Side-chain swaps in a minibinder for the major non-capsid protein of Maize stripe virus

A tryptophan stood out on the target, the major non-capsid protein of Maize stripe virus, because both helices of a 73-residue minibinder leaned on its broad ring. Every structure and effect on binding described here was computed, and none was measured.

Target sequence: MQRSADVSIGPITGLNYTDLYDSLPSSVSDNITLLDLKEPERVTEATKKLILKGCVETAYHHPLETDPLFASVHKHLPDFCHSFLEHLLGGEQDENSLIDIGEFFKLLQPSLGDWITKYYLKHPNKMSGIQIKTLLNQIINMAKAESSDTETYEKVWKKMPSYFSIVLTPLLHKVV

Starting binder: MEELIKEADEIAEEIAKLFKMEEIIDKVYDDDEEKKKKKKYKKIVRLQIAKAFEELIEVMDKIEEEKKKEKKQ

This is the structural model for those sequences.
Amino acid sequence: MQRSADVSIGPITGLNYTDLYDSLPSSVSDNITLLDLKEPERVTEATKKLILKGCVETAYHHPLETDPLFASVHKHLPDFCHSFLEHLLGGEQDENSLIDIGEFFKLLQPSLGDWITKYYLKHPNKMSGIQIKTLLNQIINMAKAESSDTETYEKVWKKMPSYFSIVLTPLLHKVV
Amino acid sequence: MEELIKEADEIAEEIAKLFKMEEIIDKVYDDDEEKKKKKKYKKIVRLQIAKAFEELIEVMDKIEEEKKKEKKQ
């Protein structure tokens, strides 16, 4: 691609930054510049939060499926937001933390029944496709439940990204 | 078969992106005045994740069926 003075191009490949700017609520866009979206390292912590909240509102408050502007932006919002969050937080505390399988099993145990034992959660490479689907269905049920124990529910959700990315994703092609 | 495996990988990427959005919501709505909005958005994204898992299960079922057809030929 030729070098372009196109202000719509920025760090996230495929994201049109002019469209992103135009998609944000006016309460956000009136307080930032297009450059602020492209260079998060130069933006104050308060402004980073304002931008990220604007992105959440763009993702969930607009009828994005029928508006081509929002549809093109919506696809890239998670990666944009994550890159901005990295500059906001600087670091994290448990990027390399091992999943506490014992605690995770206790949180899920009543929902798992006889299908998944503590052994299989500790040895996910031994899970069958049926066991993986059972685990996924329990997570789905927890997401839809409104009467679950709020503290236990939050603990499961906190551990799920690591479990999914490290444990389940490598095994998806093993489903038989 | 290759198309179904690619579809599963794409859904897994979508799920990872949705987990990123859930982390964003959790971190940026940190004022007491924003607790209701935080809870609302976290619920929405978690339902999106649940729907993506349902789609993943459907693709896993299709992969299983395709493997049975290949064995029977």
């Amino acid at each position: 691609m030729q070098r372009s003075a196109d202000v719509s191009i920025g760090p996230i490949t495929g994201l049109n930054y002019t469209d992103l700017y135009d998609s944000l609520p006016s309460s956000v866009s009136d307080n930032i510049t297009l450059l602020d979206l492209k260079e998060p390292e130069r933006v104050t912590e308060a402004t980073k939060k304002l931008i990220l909240k604007g992105c959440v509102e763009t993702a969930y408050h607009h009828p994005l499926e029928t508006d081509p502007l929002f549809a093109s932006v919506h696809k890239h919002l998670p990666d944009f937001c994550h890159s901005f969050l990295e500059h906001l937080l600087g670091g994290e505390q448990d990027e390399n933390s091992l999943i506490d399988i014992g605690e995770f099993f206790k949180l899920l145990q009543p929902s798992l029944g006889d299908w998944i034992t503590k052994y299989y959660l500790k040895h996910p490479n031994k899970m069958s496709g049926i066991q993986i689907k059972t685990l996924l269905n329990q997570i789905i049920n927890m997401a839809k439940a409104e009467s679950s124990d709020t503290e236990t529910y939050e603990k499961v959700w906190k551990k799920m990204p690591s479990y999914f990315s490290i444990v389940l994703t490598p095994l998806l092609h093993k489903v038989v | 078969m290759e198309e179904l495996i690619k579809e599963a990988d794409e859904i897994a990427e979508e799920i990872a992106k949705l987990f990123k959005m859930e982390e964003i919501i959790d971190k940026v709505y940190d004022d007491d005045e924003e607790k209701k909005k935080k809870k609302k958005y976290k619920k929405i994204v978690r339902l999106q994740i649940a729907k993506a898992f349902e789609e993943l299960i459907e693709v896993m079922d299709k992969i299983e069926e395709e493997k049975k057809k290949e064995k029977k030929q």

That tryptophan, target W157, met binder F19, R46 and I49. Each round made swaps in the incumbent, the best binder so far.

Round 1, A8R+K17R+I24V, raised predicted affinity. Binder R8 reached target H173, where alanine had made no steady contact. R17 still rested on target P78, and the smaller V24 kept target L52, C81 and L85. The added reach at position 8 may have helped, though no swap was tested alone. This design became the incumbent.

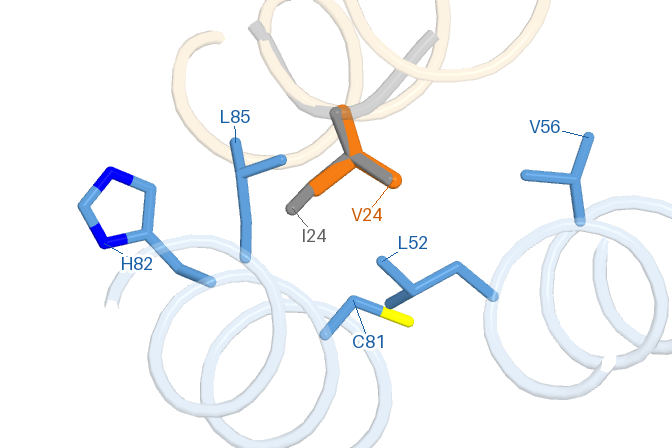
I24V is shown near target L52, C81 and L85, with the old side chain gray, the new one orange and target residues blue. These views use one predicted model apiece and draw its polar contacts as dashes; the text follows the consensus of the predictions, so the two can differ.

In round 2, the R8A+E23A form was predicted to grip about as tightly as the incumbent. Binder position 8 let go of target H173, while position 23 lost its hydrogen bond to target H82 and only grazed L85. Neither long side chain seemed essential, which weakened the case for R8. The incumbent stayed.

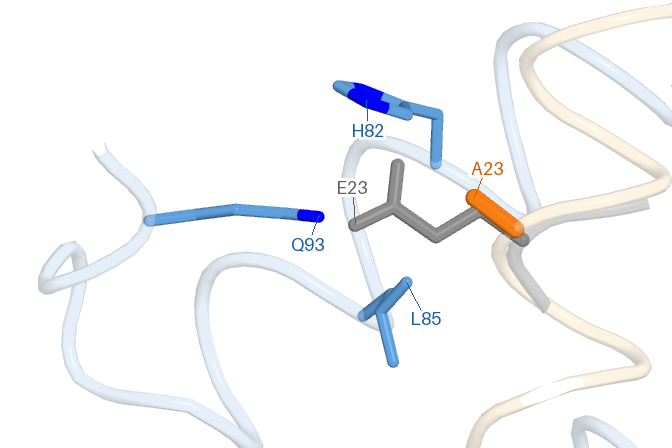
E23A is shown with target H82, L85 and Q93.

For round 3, the computed verdict was that D9Q+V24F+L56I left binding roughly unchanged. Binder Q9 hydrogen-bonded to target H173 and F24 added target V56, but I56 only brushed target L172, against which leucine had nestled. Gains and losses may have cancelled, and nothing was kept.

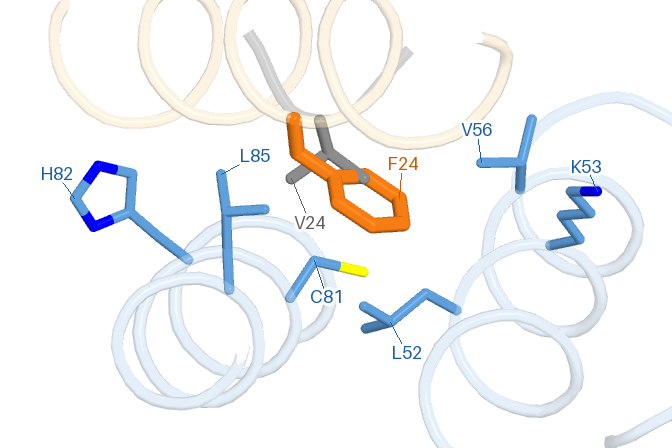
V24F is shown with target L52, V56, C81 and L85.

Round 4 brought E23K+D26N+Q48R, and relative to the incumbent, modelled binding held about level. Binder K23 and R48 still lay against target L85 and Y60 respectively, but lost the hydrogen bonds to H82 and Y60. Position 26 had little contact before or after. Those bonds appeared dispensable, and the incumbent stood.

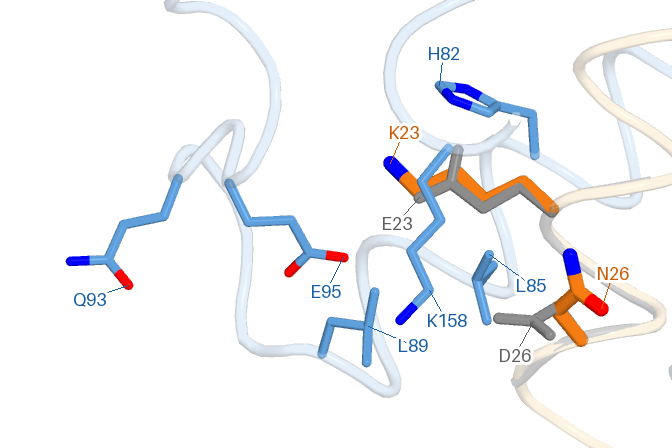
E23K+D26N is shown with target H82, L85 and K158.

In round 5, R17N+V24M+I25K was expected to lower affinity sharply. The binder could not be placed reliably, so its new contacts were unknown. Binder I25 had covered target V56, and putting a charge on that greasy surface was a plausible cause, although the other swaps may have contributed. All were dropped.

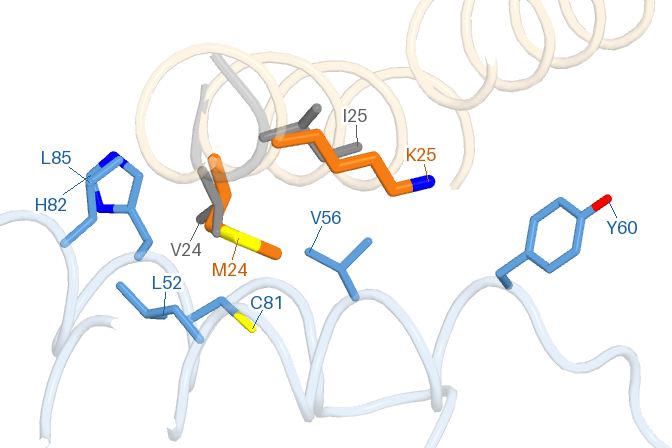
V24M+I25K is shown with target L52, V56, Y60 and C81.

Round 6, K27D+I44V+Q48V, sent predicted affinity far down. No trustworthy arrangement emerged, and the design was discarded. In the incumbent, binder K27 stretched across target L85 and L89, while I44 and Q48 met target Y60. Each swap shortened a side chain, perhaps withdrawing useful packing. Even lysine offers a hydrocarbon stem, which aspartate cannot match.

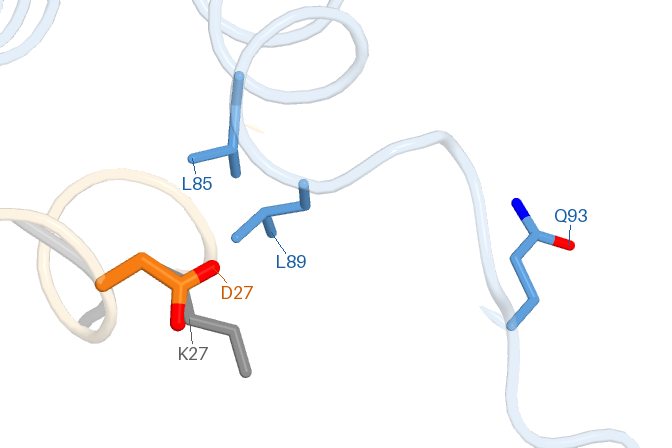
K27D is shown with target L85, L89 and Q93.

In round 7, the M21A+V28W+K43H form was predicted to grip far less tightly. Its position on the target was uncertain, leaving only the old contacts as clues. Alanine may have vacated the space binder M21 filled among target V56, Y60, P78 and C81. Tryptophan may have crowded target L52 and K53, and histidine would poorly replace lysine's salt bridge to target E146. The incumbent remained.

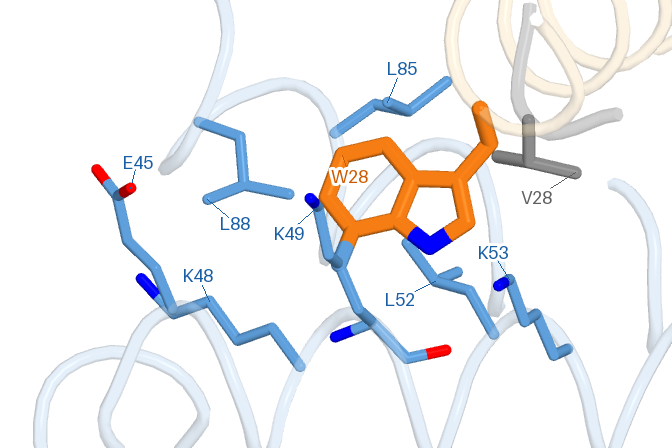
V28W is shown with target K49, L52 and K53.

For round 8, the prediction was that Q48R+D61N probably weakened binding. Binder R48 stayed against target Y60 but moved its hydrogen bond to the backbone of A59. N61 made only a hydrogen bond to target K133, where aspartate had formed a salt bridge. Since Q48R had been tolerated in round 4, the lost charge pair was the likelier cost. Neither swap was kept.

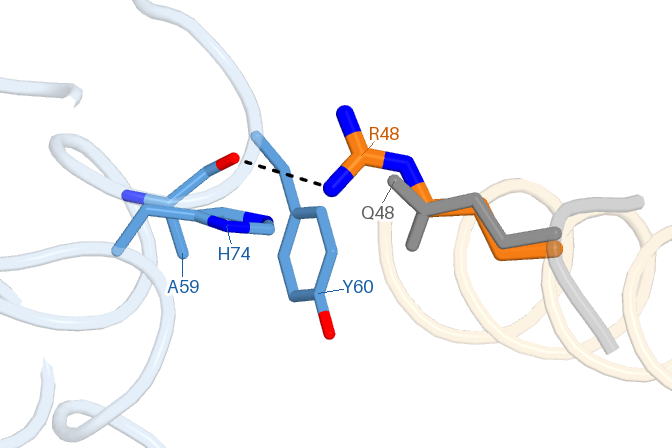
Q48R is shown with target A59, Y60 and H74.

Round 9 brought A12I+I44L+V45N, and relative to the incumbent, modelled binding improved. Binder A12 had scarcely reached target F164, whereas I12 settled against both F164 and L172, a natural match for a larger hydrophobic group. L44 preserved the contact with target Y60, and N45 added a hydrogen bond to that tyrosine. Either region could have supplied the gain, and all three swaps entered the incumbent.

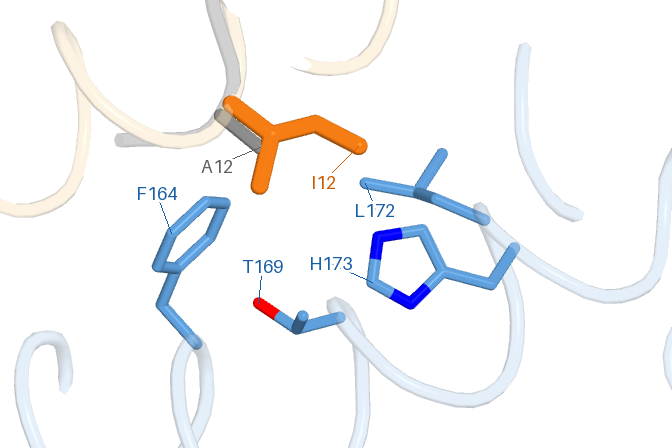
A12I is shown with target F164, T169 and L172.

In round 10, M21W+K67L was expected to raise affinity slightly. Binder W21 kept methionine's contacts with target V56, P78 and C81 and added C55, A59 and L77. L67 gave up lysine's hydrogen bonds to the backbone of target V175 and V176. Fuller occupation of a hydrophobic pocket plausibly outweighed that loss, and both swaps were carried forward.

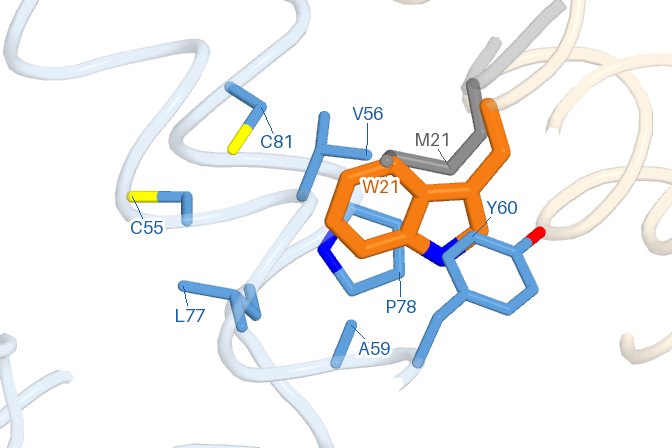
M21W is shown with target C55, V56, A59, L77, P78 and C81.

Round 11, R8S+K20F+Y29Q, lowered predicted affinity. Binder F20 still touched target H82 but lost P78 and the salt bridge to D79. S8 fell short of target L172 and H173, and Q29 surrendered most of tyrosine's contact with target K53 and V56. Any of these losses could have mattered, and the incumbent stayed.

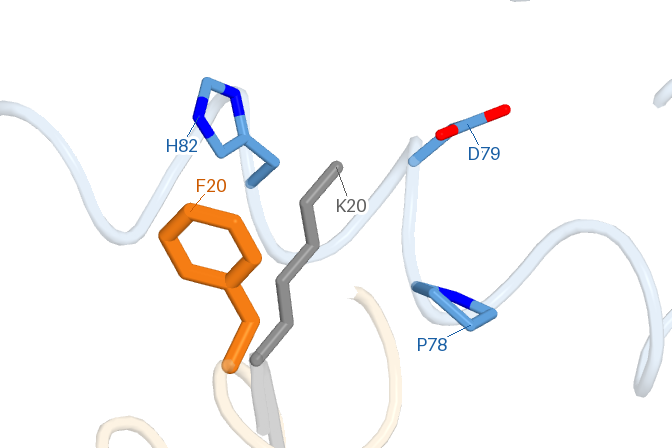
K20F is shown with target P78, D79 and H82.

In round 12, the I12Y+W21M+Q48K form was predicted to grip less tightly. Binder Y12 added target T169, and K48 hydrogen-bonded to the backbone of target A59, but M21 lost the ring's contacts with target C55, A59 and L77. The additions apparently did not compensate for an emptier pocket, and the swaps were dropped.

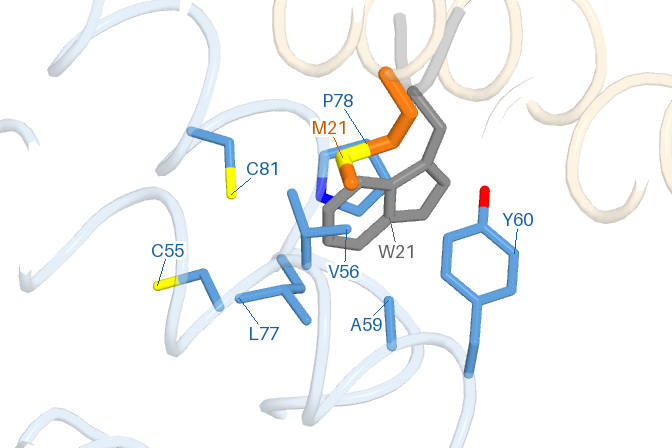
W21M is shown with target C55, A59 and L77.

For round 13, the computed verdict was that W21M+K43R+E54K weakened binding. The same pocket contacts disappeared, and binder R43 shifted its salt bridge from target E146 to D149. K54 also placed a positive charge where glutamate had paired with target K144. This second setback with methionine fitted a preference for tryptophan, though the charge reversal could share the blame. Nothing was kept.

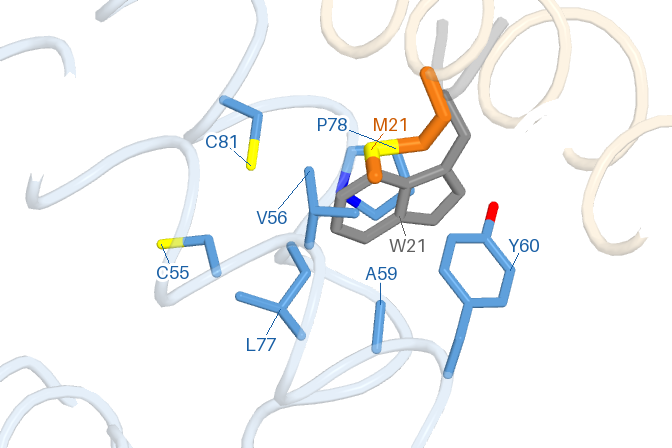
W21M is shown with target V56, A59, P78 and C81.

Round 14 brought A16F+A50M+I57S, and relative to the incumbent, modelled binding deteriorated. Binder F16 gained target F164 and S165, while M50 traded target I140 and K144 for A143 and W157. Binder F19 lost its hold on that tryptophan, perhaps displaced by methionine. The small, polar S57 also largely released target L136. The incumbent stood.

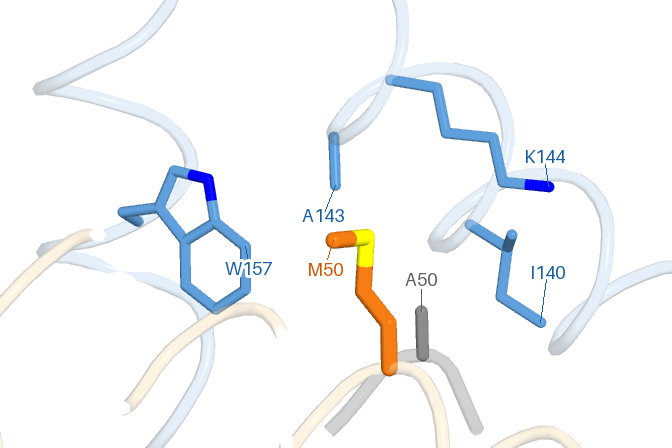
A50M is shown with target I140, A143, K144 and W157.

In round 15, K43N+F53L+I63Y was expected to leave affinity about intact. Binder N43 lost the salt bridge to target E146, and L53 kept target I139 and I140 but lost L136 and F164. Y63 gained target V175 and V176, possibly offsetting those losses. The swaps were not adopted.

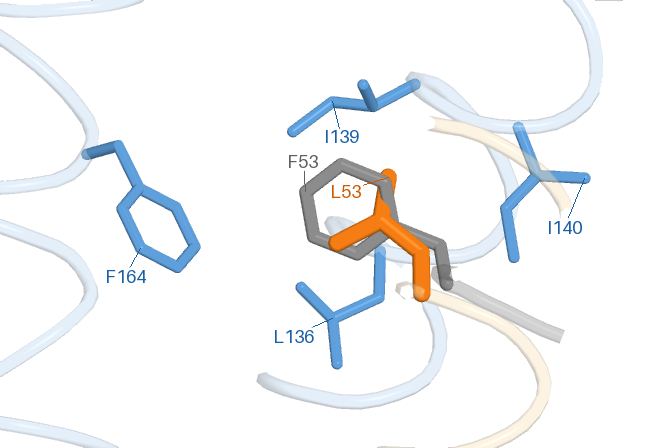
F53L is shown with target L136, I139, I140 and F164.

The best design was therefore the incumbent from round 10, carrying A8R+A12I+K17R+M21W+I24V+I44L+V45N+K67L. It was predicted to bind far better than the start, with moderate confidence in its interface.

Final binder: MEELIKERDEIIEEIARLFKWEEVIDKVYDDDEEKKKKKKYKKLNRLQIAKAFEELIEVMDKIEEELKKEKKQ

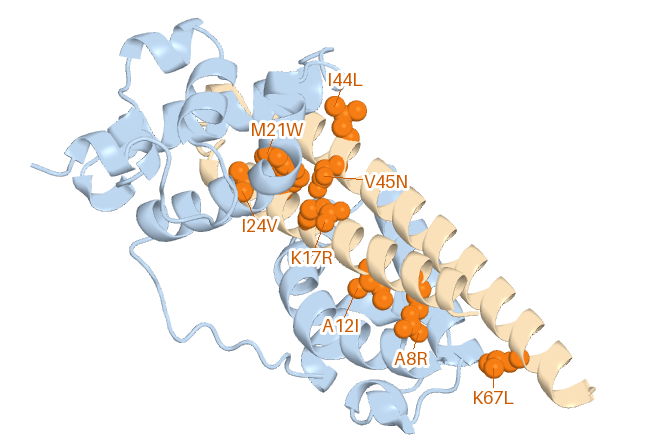
The final complex is shown with the target pale blue, the binder pale orange and side chains that differ from the start as orange spheres.

Overall, the predictions favored hydrophobic coverage of two target regions. One, around target V56, L77 and C81, suited tryptophan at binder position 21, with I25, V28 and Y29 retained nearby. The other, spanning target L136, I140, W157, F164 and L172, suited binder I12, F19 and I57, a small residue at 50, and phenylalanine or leucine at 53. Binder Y41, L44 and the hydrogen-bonding N45 engaged target Y60.

Around these patches, the favored designs matched charges, pairing binder K20 with target D79, binder E54 with target K144, and binder D61 with target K133. Binder positions 8, 23, 24 and 48 tolerated some variety. Because swaps came in groups, the cautions remained inferences, but the predictions leaned against shrinking positions 21, 27 or 57, charging 25, adding bulk at 28 or 50, and breaking those salt bridges.